# Shaping a minibinder against a bacterial cupin

The target is a bacterial cupin domain-containing protein.

Target sequence: MESQPLPSQQRFVVCHLKEADFKTGGLRGYSAYRDLGVADATGGMAEAHVIRMIAPFRPELSVRHHHILQFQMVYCLKGWFETEFEGVGRHRLVAGSSWVQPPGIRHTVVGWSDDCELLEIHMPTQIETVSDE

Starting binder sequence: NSIDEAYKELLEEIKKLKLPSYNVRIYAKEKEKIKKILDSLGIKYKVKGKALVIKASKKDLLKLVEKLKKSGLDAFLDIDDGSKSKNRPRV

This is the structural model for those sequences.
Amino acid sequence: MESQPLPSQQRFVVCHLKEADFKTGGLRGYSAYRDLGVADATGGMAEAHVIRMIAPFRPELSVRHHHILQFQMVYCLKGWFETEFEGVGRHRLVAGSSWVQPPGIRHTVVGWSDDCELLEIHMPTQIETVSDE
Amino acid sequence: NSIDEAYKELLEEIKKLKLPSYNVRIYAKEKEKIKKILDSLGIKYKVKGKALVIKASKKDLLKLVEKLKKSGLDAFLDIDDGSKSKNRPRV
Repeated sequence: MESQPLPSQQRFVVCHLKEADFKTGGLRGYSAYRDLGVADATGGMAEAHVIRMIAPFRPELSVRHHHILQFQMVYCLKGWFETEFEGVGRHRLVAGSSWVQPPGIRHTVVGWSDDCELLEIHMPTQIETVSDE
Repeated sequence: NSIDEAYKELLEEIKKLKLPSYNVRIYAKEKEKIKKILDSLGIKYKVKGKALVIKASKKDLLKLVEKLKKSGLDAFLDIDDGSKSKNRPRV
């Protein structure tokens, strides 16, 4: 069993809220991401960002999927966010609530509030998302 | 109506676009009607999951949105201007 390698040299970073840091990748995306500098600071060990929903939820935007990763947590900062998880049911995060999404769990987002903002943390920085539809 | 107003706003935003072409993901409940409009405009598409994916000039986007507006068809158009954030993983 291989032991964990010694931590790579990581850097100190501070990320203050700037509205201009929310990026959509174009016109009319349904979410915008604000990078928190974690991927760069940890040398690829982790990723963290704030996700802001910028369009109302529509079922056709949601795809059943799973992730290939080591760790994933979602913390609701504002509004609410609702997901159905295979084998564990439908759950709704409200502001102040969080869940851990175990690696490989199949899930489908089923709703979000118009003001929804989430903190997502996952490990490592680079992960794979696989459609189950 | 509110669908009509949303398309009016989208048309104004498209007029401001600067690139020669855009990748667009189209989401709609009435996908088959969207496909017919795309065919009528000569816009090729691929089906990718729940989306219709096209690559379109600004002029083609304006024509598409005008037809969607005139038809009253409710569609969500995710227009990629080349920013990297488009490829972020799903939650």

Every structure and every effect on binding described here is a computed prediction, not a measurement.

## Around the target's loop from Thr24 to Gly29

Glu13, in the binder's first helix, rests against the target's Leu27, so what does E13I do? Predicted affinity falls. Ile13 only grazes Leu27, and the binder shifts, forming other contacts but losing the backbone hydrogen bond between its Ile79 and that leucine. The rearrangement probably costs more than it returns. The starting design remains the incumbent, the best so far and the basis of each step until a variant ranks higher.

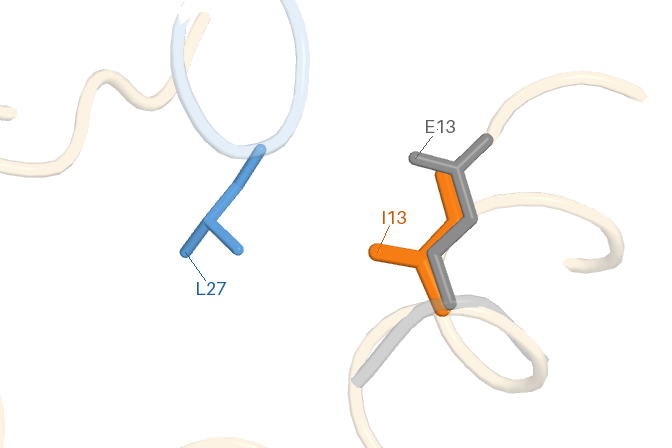
E13I beside the target's Leu27, with the old binder laid onto the new pose, the old side chain gray, the new one orange and the target blue. Each close-up shows one of several predicted models, with close polar atoms joined by dashes; the text goes by what most predictions agree on, which may be fewer bonds.

The binder's Asp78 lightly brushes target residues Leu27 to Gly29, and its Ser85 just reaches Gly25. What comes of D78Y with S85N? The pair ranks lower. Tyr78 lies along the target loop and hydrogen bonds to the backbone of Thr24, Gly25 and Gly26, while Asn85 meets Thr24. These added contacts do not explain the decline, but they show that a fuller interface need not rank higher.

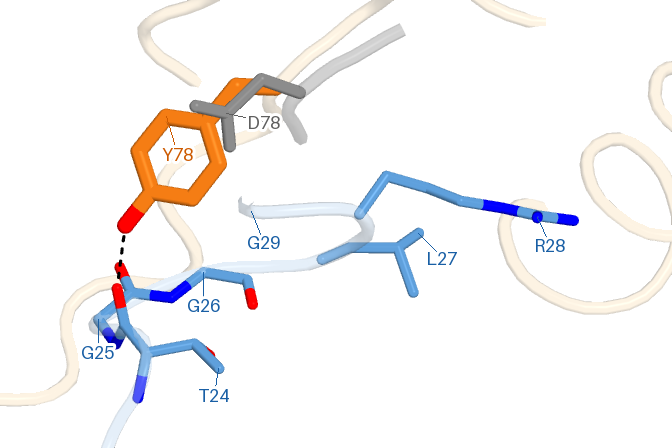
D78Y alongside the target loop from Thr24 to Gly29.

What about K29S with D80E, where the binder's Lys29 skims the target's Glu60 and its Asp80 skims Gly25 and Gly26? Predicted binding is weaker. Ser29 gains a hydrogen bond to Glu60 through its backbone, but in the binder's tail Arg88 and Pro89 let go of the target's Tyr33, and Pro89 also leaves Ile127. The looser tail may be the cost, though neither mutation can be singled out.

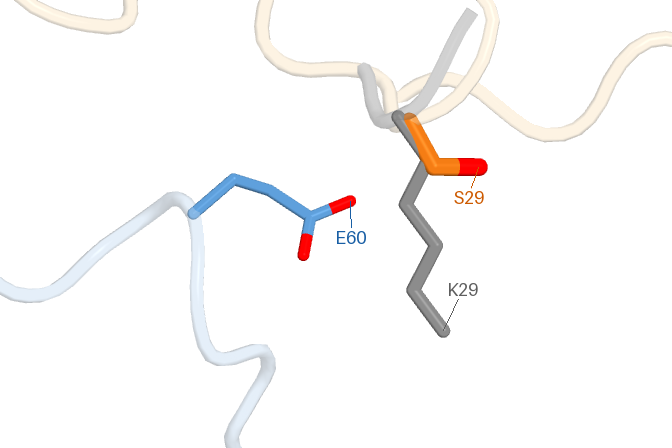
K29S next to the target's Glu60.

## The binder's C-terminal tail

The binder's Val91 touches the target's Phe81, and its backbone hydrogen bonds to His65, Gln101 and His107. How does V91T fare? Predicted affinity is essentially unchanged, so the incumbent keeps valine. Thr91 holds on to Phe81, reaches the target's Val74, hydrogen bonds to Glu120 and trades His65 for His67. The new polar bond may only repay the cost of taking a hydroxyl out of water.

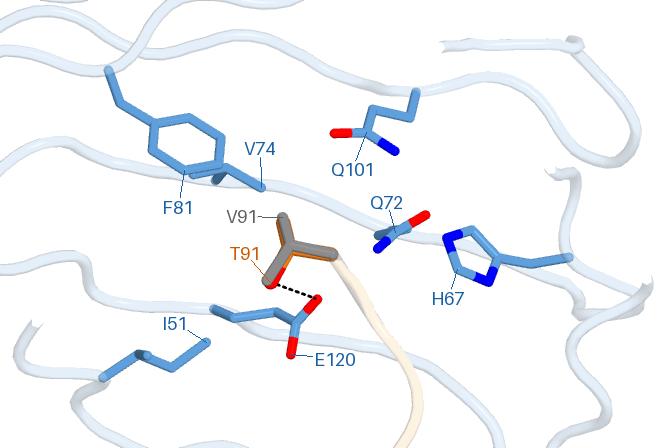
V91T among the target's His67, Val74, Phe81, Gln101 and Glu120.

Next door, the binder's Arg90 lies against the target's Val63 and His65, with a hydrogen bond from its backbone to His67. Does R90K make a difference? It ranks about level and is not adopted. Lys90 bonds through its backbone to both histidines and touches the target's Thr129. Backbone bonds need no particular side chain, which may be why either long, positive residue serves.

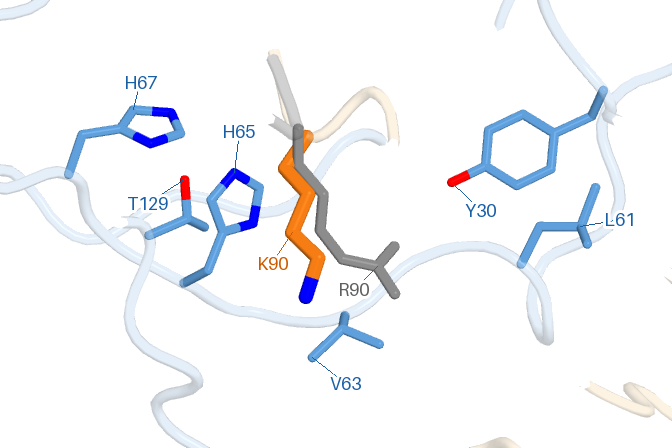
R90K near the target's Val63, His65, His67 and Thr129.

## The surface facing the target's Leu27 and Arg58 to Val63

Tyr27, on the binder's first strand, leans on the target's Glu60 and Leu61, while Leu77, on its fourth, scarcely meets the target's Leu27 and Arg28. What follows from Y27R with L77Y? The design ranks lower. Arg27 hydrogen bonds to the backbone of Glu60, and Tyr77 pairs backbone to backbone with Leu27 and Arg28. However, the binder moves, and its Leu10, Glu13 and Lys50 part from Arg28, Leu27 and Ser62, respectively. The new bonds seem not to make up for the altered fit.

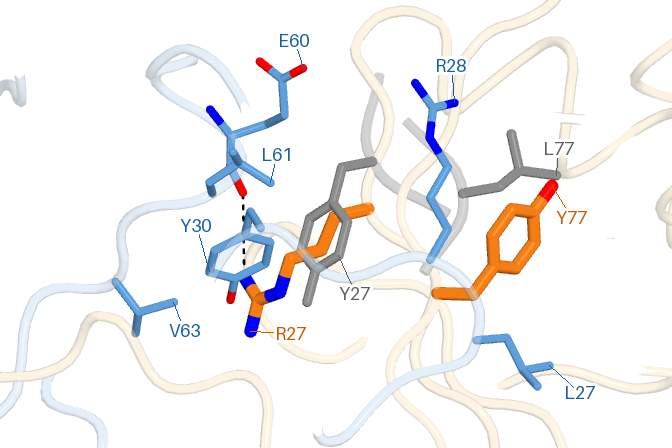
Y27R and L77Y with the target's Leu27, Arg28, Glu60 and Leu61.

The binder's Ala75 sits at the edge of the target's Arg58, and its Ile79 both contacts Leu27 and pairs with that residue's backbone. What happens with A75W and I79F? Predicted affinity falls sharply. The binder can no longer be placed reliably, so there are no new contacts to read. The aromatic rings may be too bulky in and beside the fourth strand, but either mutation could be responsible.

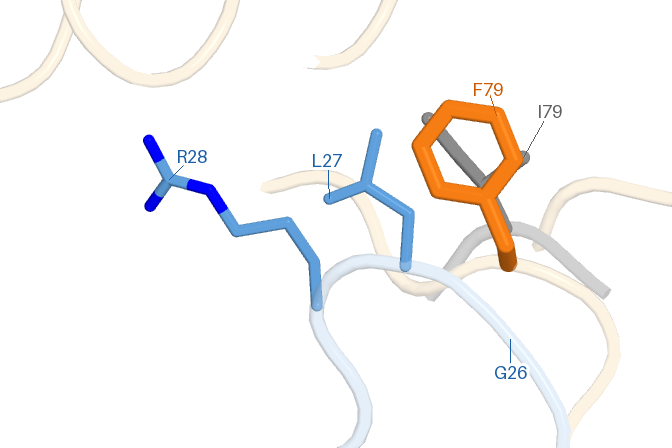
I79F laid onto the earlier design's pose, by the target's Gly26, Leu27 and Arg28.

In the binder's loops, Leu17 touches the target's Leu27 and Asp74 forms a salt bridge with Arg58. Where do L17F and D74G leave the design? It ranks far lower, and the modelled complex is too uncertain to interpret. Glycine cannot make the salt bridge and phenylalanine may crowd Leu27, although this step cannot separate the two effects.

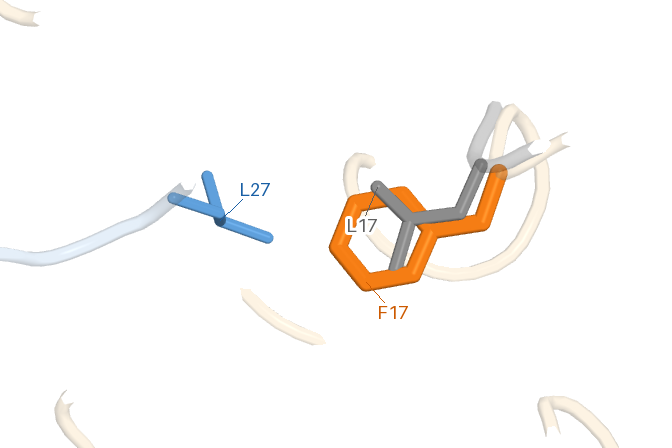
L17F laid onto the earlier design's pose, beside the target's Leu27.

From another binder loop, Lys50 hydrogen bonds to the backbone of the target's Pro59 and Ser62, lies against Glu60 and forms a salt bridge with Glu133. What does K50Y bring? Weaker predicted binding is the result. Tyr50 rests on the target's Ser62 and Val63 but makes none of those polar bonds. This site appears to suit a flexible, positive side chain that can satisfy both backbone carbonyls and an acid.

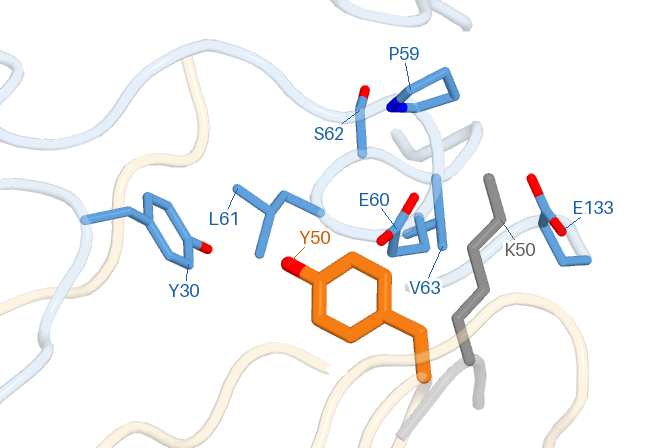
K50Y with target residues Pro59 to Val63 and Glu133.

What if D74E lengthens the binder's Asp74, the salt-bridge partner of the target's Arg58, by a carbon? Predicted affinity falls. Glu74 keeps the bridge and lies along Arg58, but the binder's Phe76 loses its contact with that arginine, and Lys50 its bridge to Glu133. Charge alone is apparently not enough, since the extra length seems to unsettle other contacts.

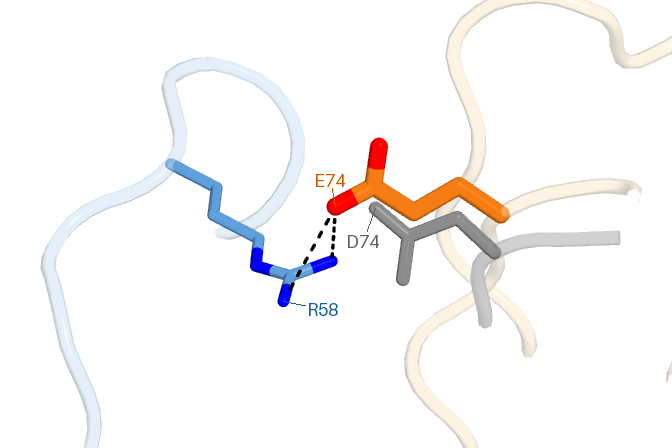
D74E facing the target's Arg58.

Phe76, on the binder's fourth strand, nestles among the target's Arg28, Gly29, Tyr30, Ala55, Arg58 and Leu61, whereas the binder's Ser85 only brushes Gly25. How do F76I and S85I compare with the incumbent? Together they rank lower. Ile76 reaches just Arg58 and Leu61, and Ile85 makes no lasting contact. Losing the ring that spans both stretches of the target is the likelier cause, though it is not tested alone here.

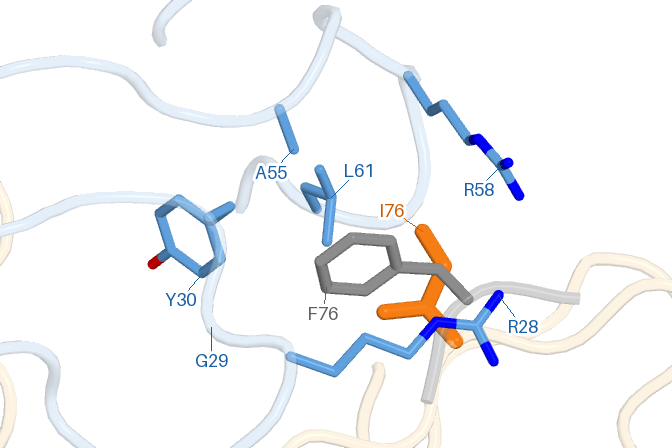
F76I among the target's Arg28, Gly29, Tyr30, Ala55, Arg58 and Leu61.

With the binder's Tyr27 against the target's Glu60 and Leu61, and its Asp81 against Gly26, what is the effect of Y27V plus D81T? Predicted binding is much weaker, and no dependable arrangement of the complex emerges. Valine may be too short to cover Glu60 and Leu61. Both steps that replace Tyr27 lose ground, but each carries a second mutation.

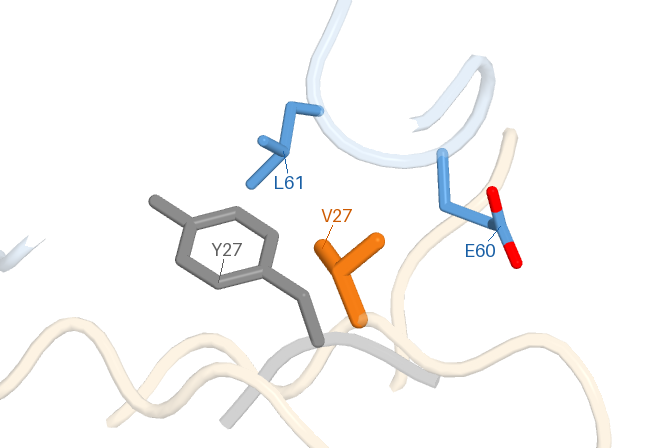
Y27V by the target's Glu60 and Leu61.

F76Y adds only a hydroxyl to the binder's Phe76, the ring that sits between the target's Tyr30, Ala55, Arg58 and Leu61. How much can that matter? Predicted affinity falls steeply, and the binder's position becomes uncertain. This time the mutation stands alone. The site is plausibly a snug one, which isoleucine underfills and which offers a hydroxyl neither room nor a partner.

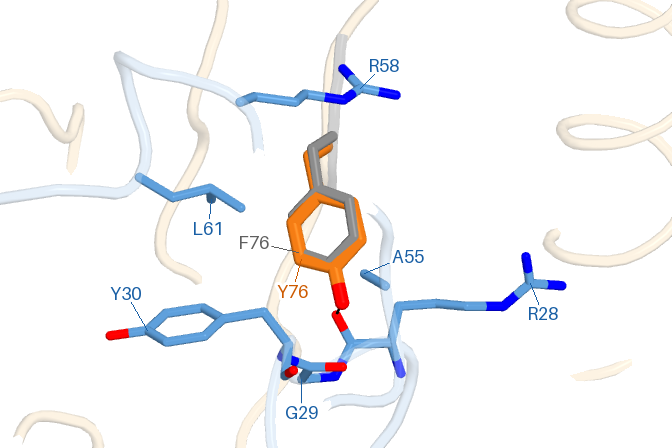
F76Y with the target's Tyr30, Ala55, Arg58 and Leu61.

And what does D74W do, putting a large neutral ring where the binder's Asp74 pairs with the target's Arg58? This variant ranks lower. Trp74 lies against Arg58 without a salt bridge, and the binder's Phe76 again loses touch with the arginine, although its Arg90 gains a hydrogen bond to Tyr30. Taken with glutamate and glycine, this suggests that position 74 needs both short reach and negative charge.

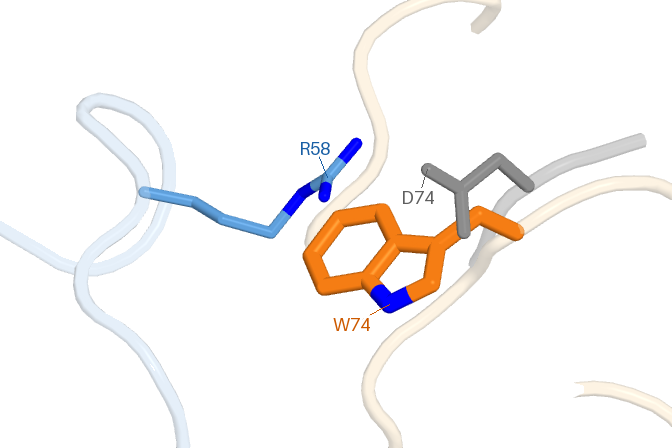
D74W beside the target's Arg58.

## Near the target's Phe81 and its Gly25 to Arg28

The binder's Asp80 has only glancing contact with the target's Gly25 and Gly26, and its Val91 sits against Phe81. What do D80F and V91I do together? Predicted affinity rises, and this design becomes the incumbent. Phe80 still only skims the glycines, while Ile91 reaches the target's Ile51 as well as Phe81 and keeps its backbone bonds to His65 and His107. The tail resettles, with Arg88 leaving the target's Tyr33 for Tyr30 and the backbone of Thr24. Fuller hydrophobic contact at position 91 may help, as may removing the charge at position 80, so the credit belongs to the pair.

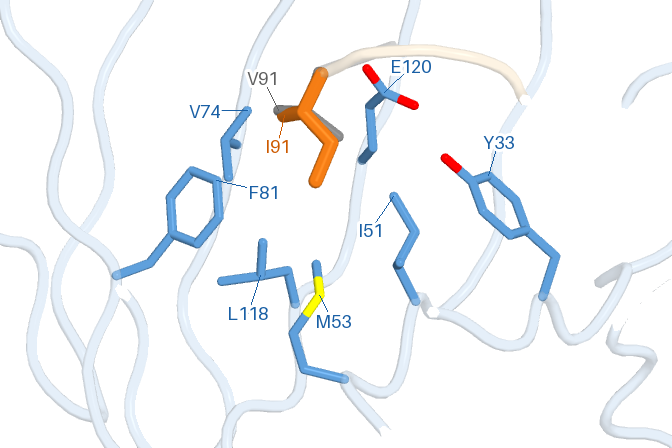
V91I among the target's Ile51, Met53, Val74, Phe81 and Leu118.

On this new incumbent, what comes of L17M, where the binder's Leu17 touches the target's Leu27? Predicted binding is stronger, and the mutation is carried forward. Met17 keeps the contact, and the binder's Tyr22 joins it at Leu27 as Glu13 moves off. The binder's Ile79 now also rests on Arg28. Unbranched, flexible methionine may let these neighbours settle around the target loop in a way that leucine or a rigid phenylalanine does not.

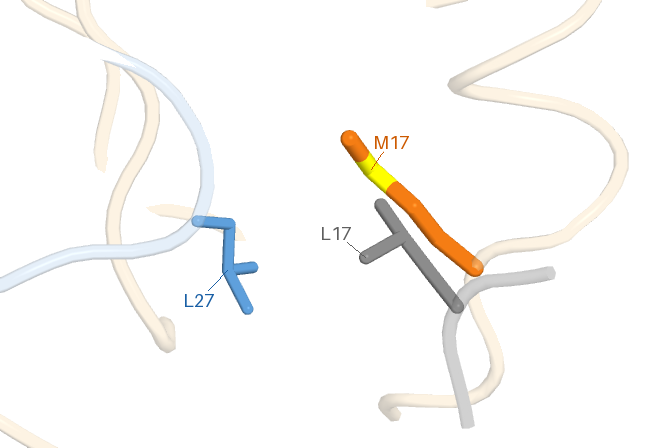
L17M next to the target's Leu27.

The binder's Ile79 now lies against the target's Leu27 and Arg28 and pairs with the backbone of both. What happens when I79D puts an acid there? The design ranks far lower, and the incumbent stands. Asp79 forms a salt bridge with Arg28 and still touches Leu27, but the binder shifts and the backbone pairing disappears. The binder's Glu13 also loses its own bridge to Arg28, and Tyr22 leaves Leu27. Isoleucine probably has the size and nonpolar character to hold the strand in register, and a new charge pair is a poor exchange for that.

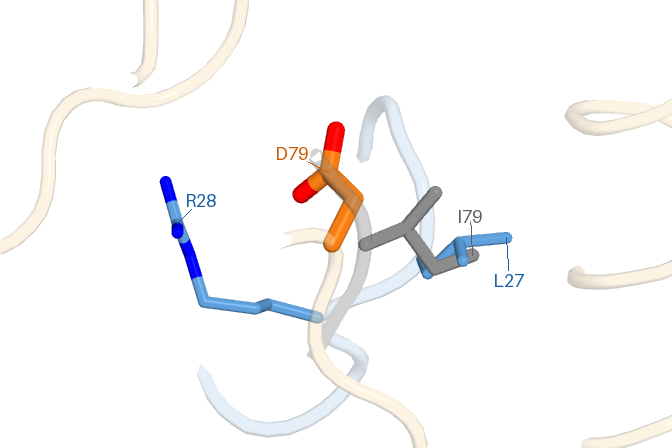
I79D with the target's Leu27 and Arg28, the old binder laid onto the new pose.

## The interface as a whole

The best design carries D80F, V91I and L17M. It ranks far higher than the start, and its interface is predicted with confidence.

Final binder sequence: NSIDEAYKELLEEIKKMKLPSYNVRIYAKEKEKIKKILDSLGIKYKVKGKALVIKASKKDLLKLVEKLKKSGLDAFLDIFDGSKSKNRPRI

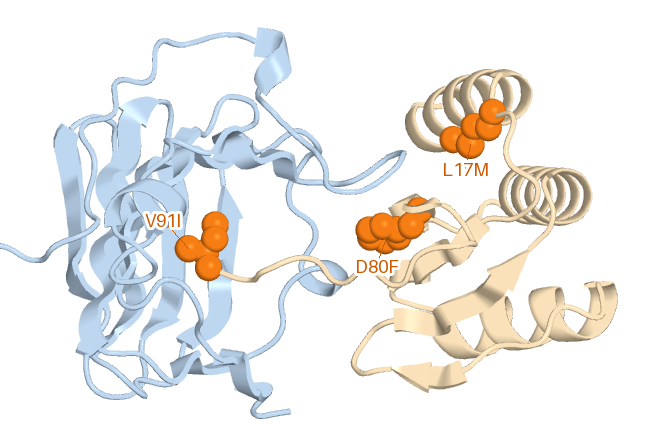
The final complex, with the target pale blue, the binder pale orange and the side chains that differ from the start as orange spheres.

What, then, does this target want from a binder? The predictions favor a nonpolar surround for its Leu27, supplied by the binder's Met17, Leu19, Tyr22 and Ile79, with the fourth strand bonded to the target loop's backbone and Glu13 paired with Arg28. They favor a plain phenyl ring at binder position 76, a short acid at 74 for the target's Arg58, and lysine at 50 for Glu133 and the nearby backbone. The binder's Tyr27 looks worth keeping, on less direct evidence.

In the tail, the predictions favor backbone hydrogen bonds to the target's histidines, with arginine and lysine about equal at position 90. Isoleucine at 91 and phenylalanine at 80 are favored as a pair. The changes to avoid are a hydroxyl on the ring at 76, a charge at 79, a larger side chain at 74, and new contacts that come at the price of the existing fit.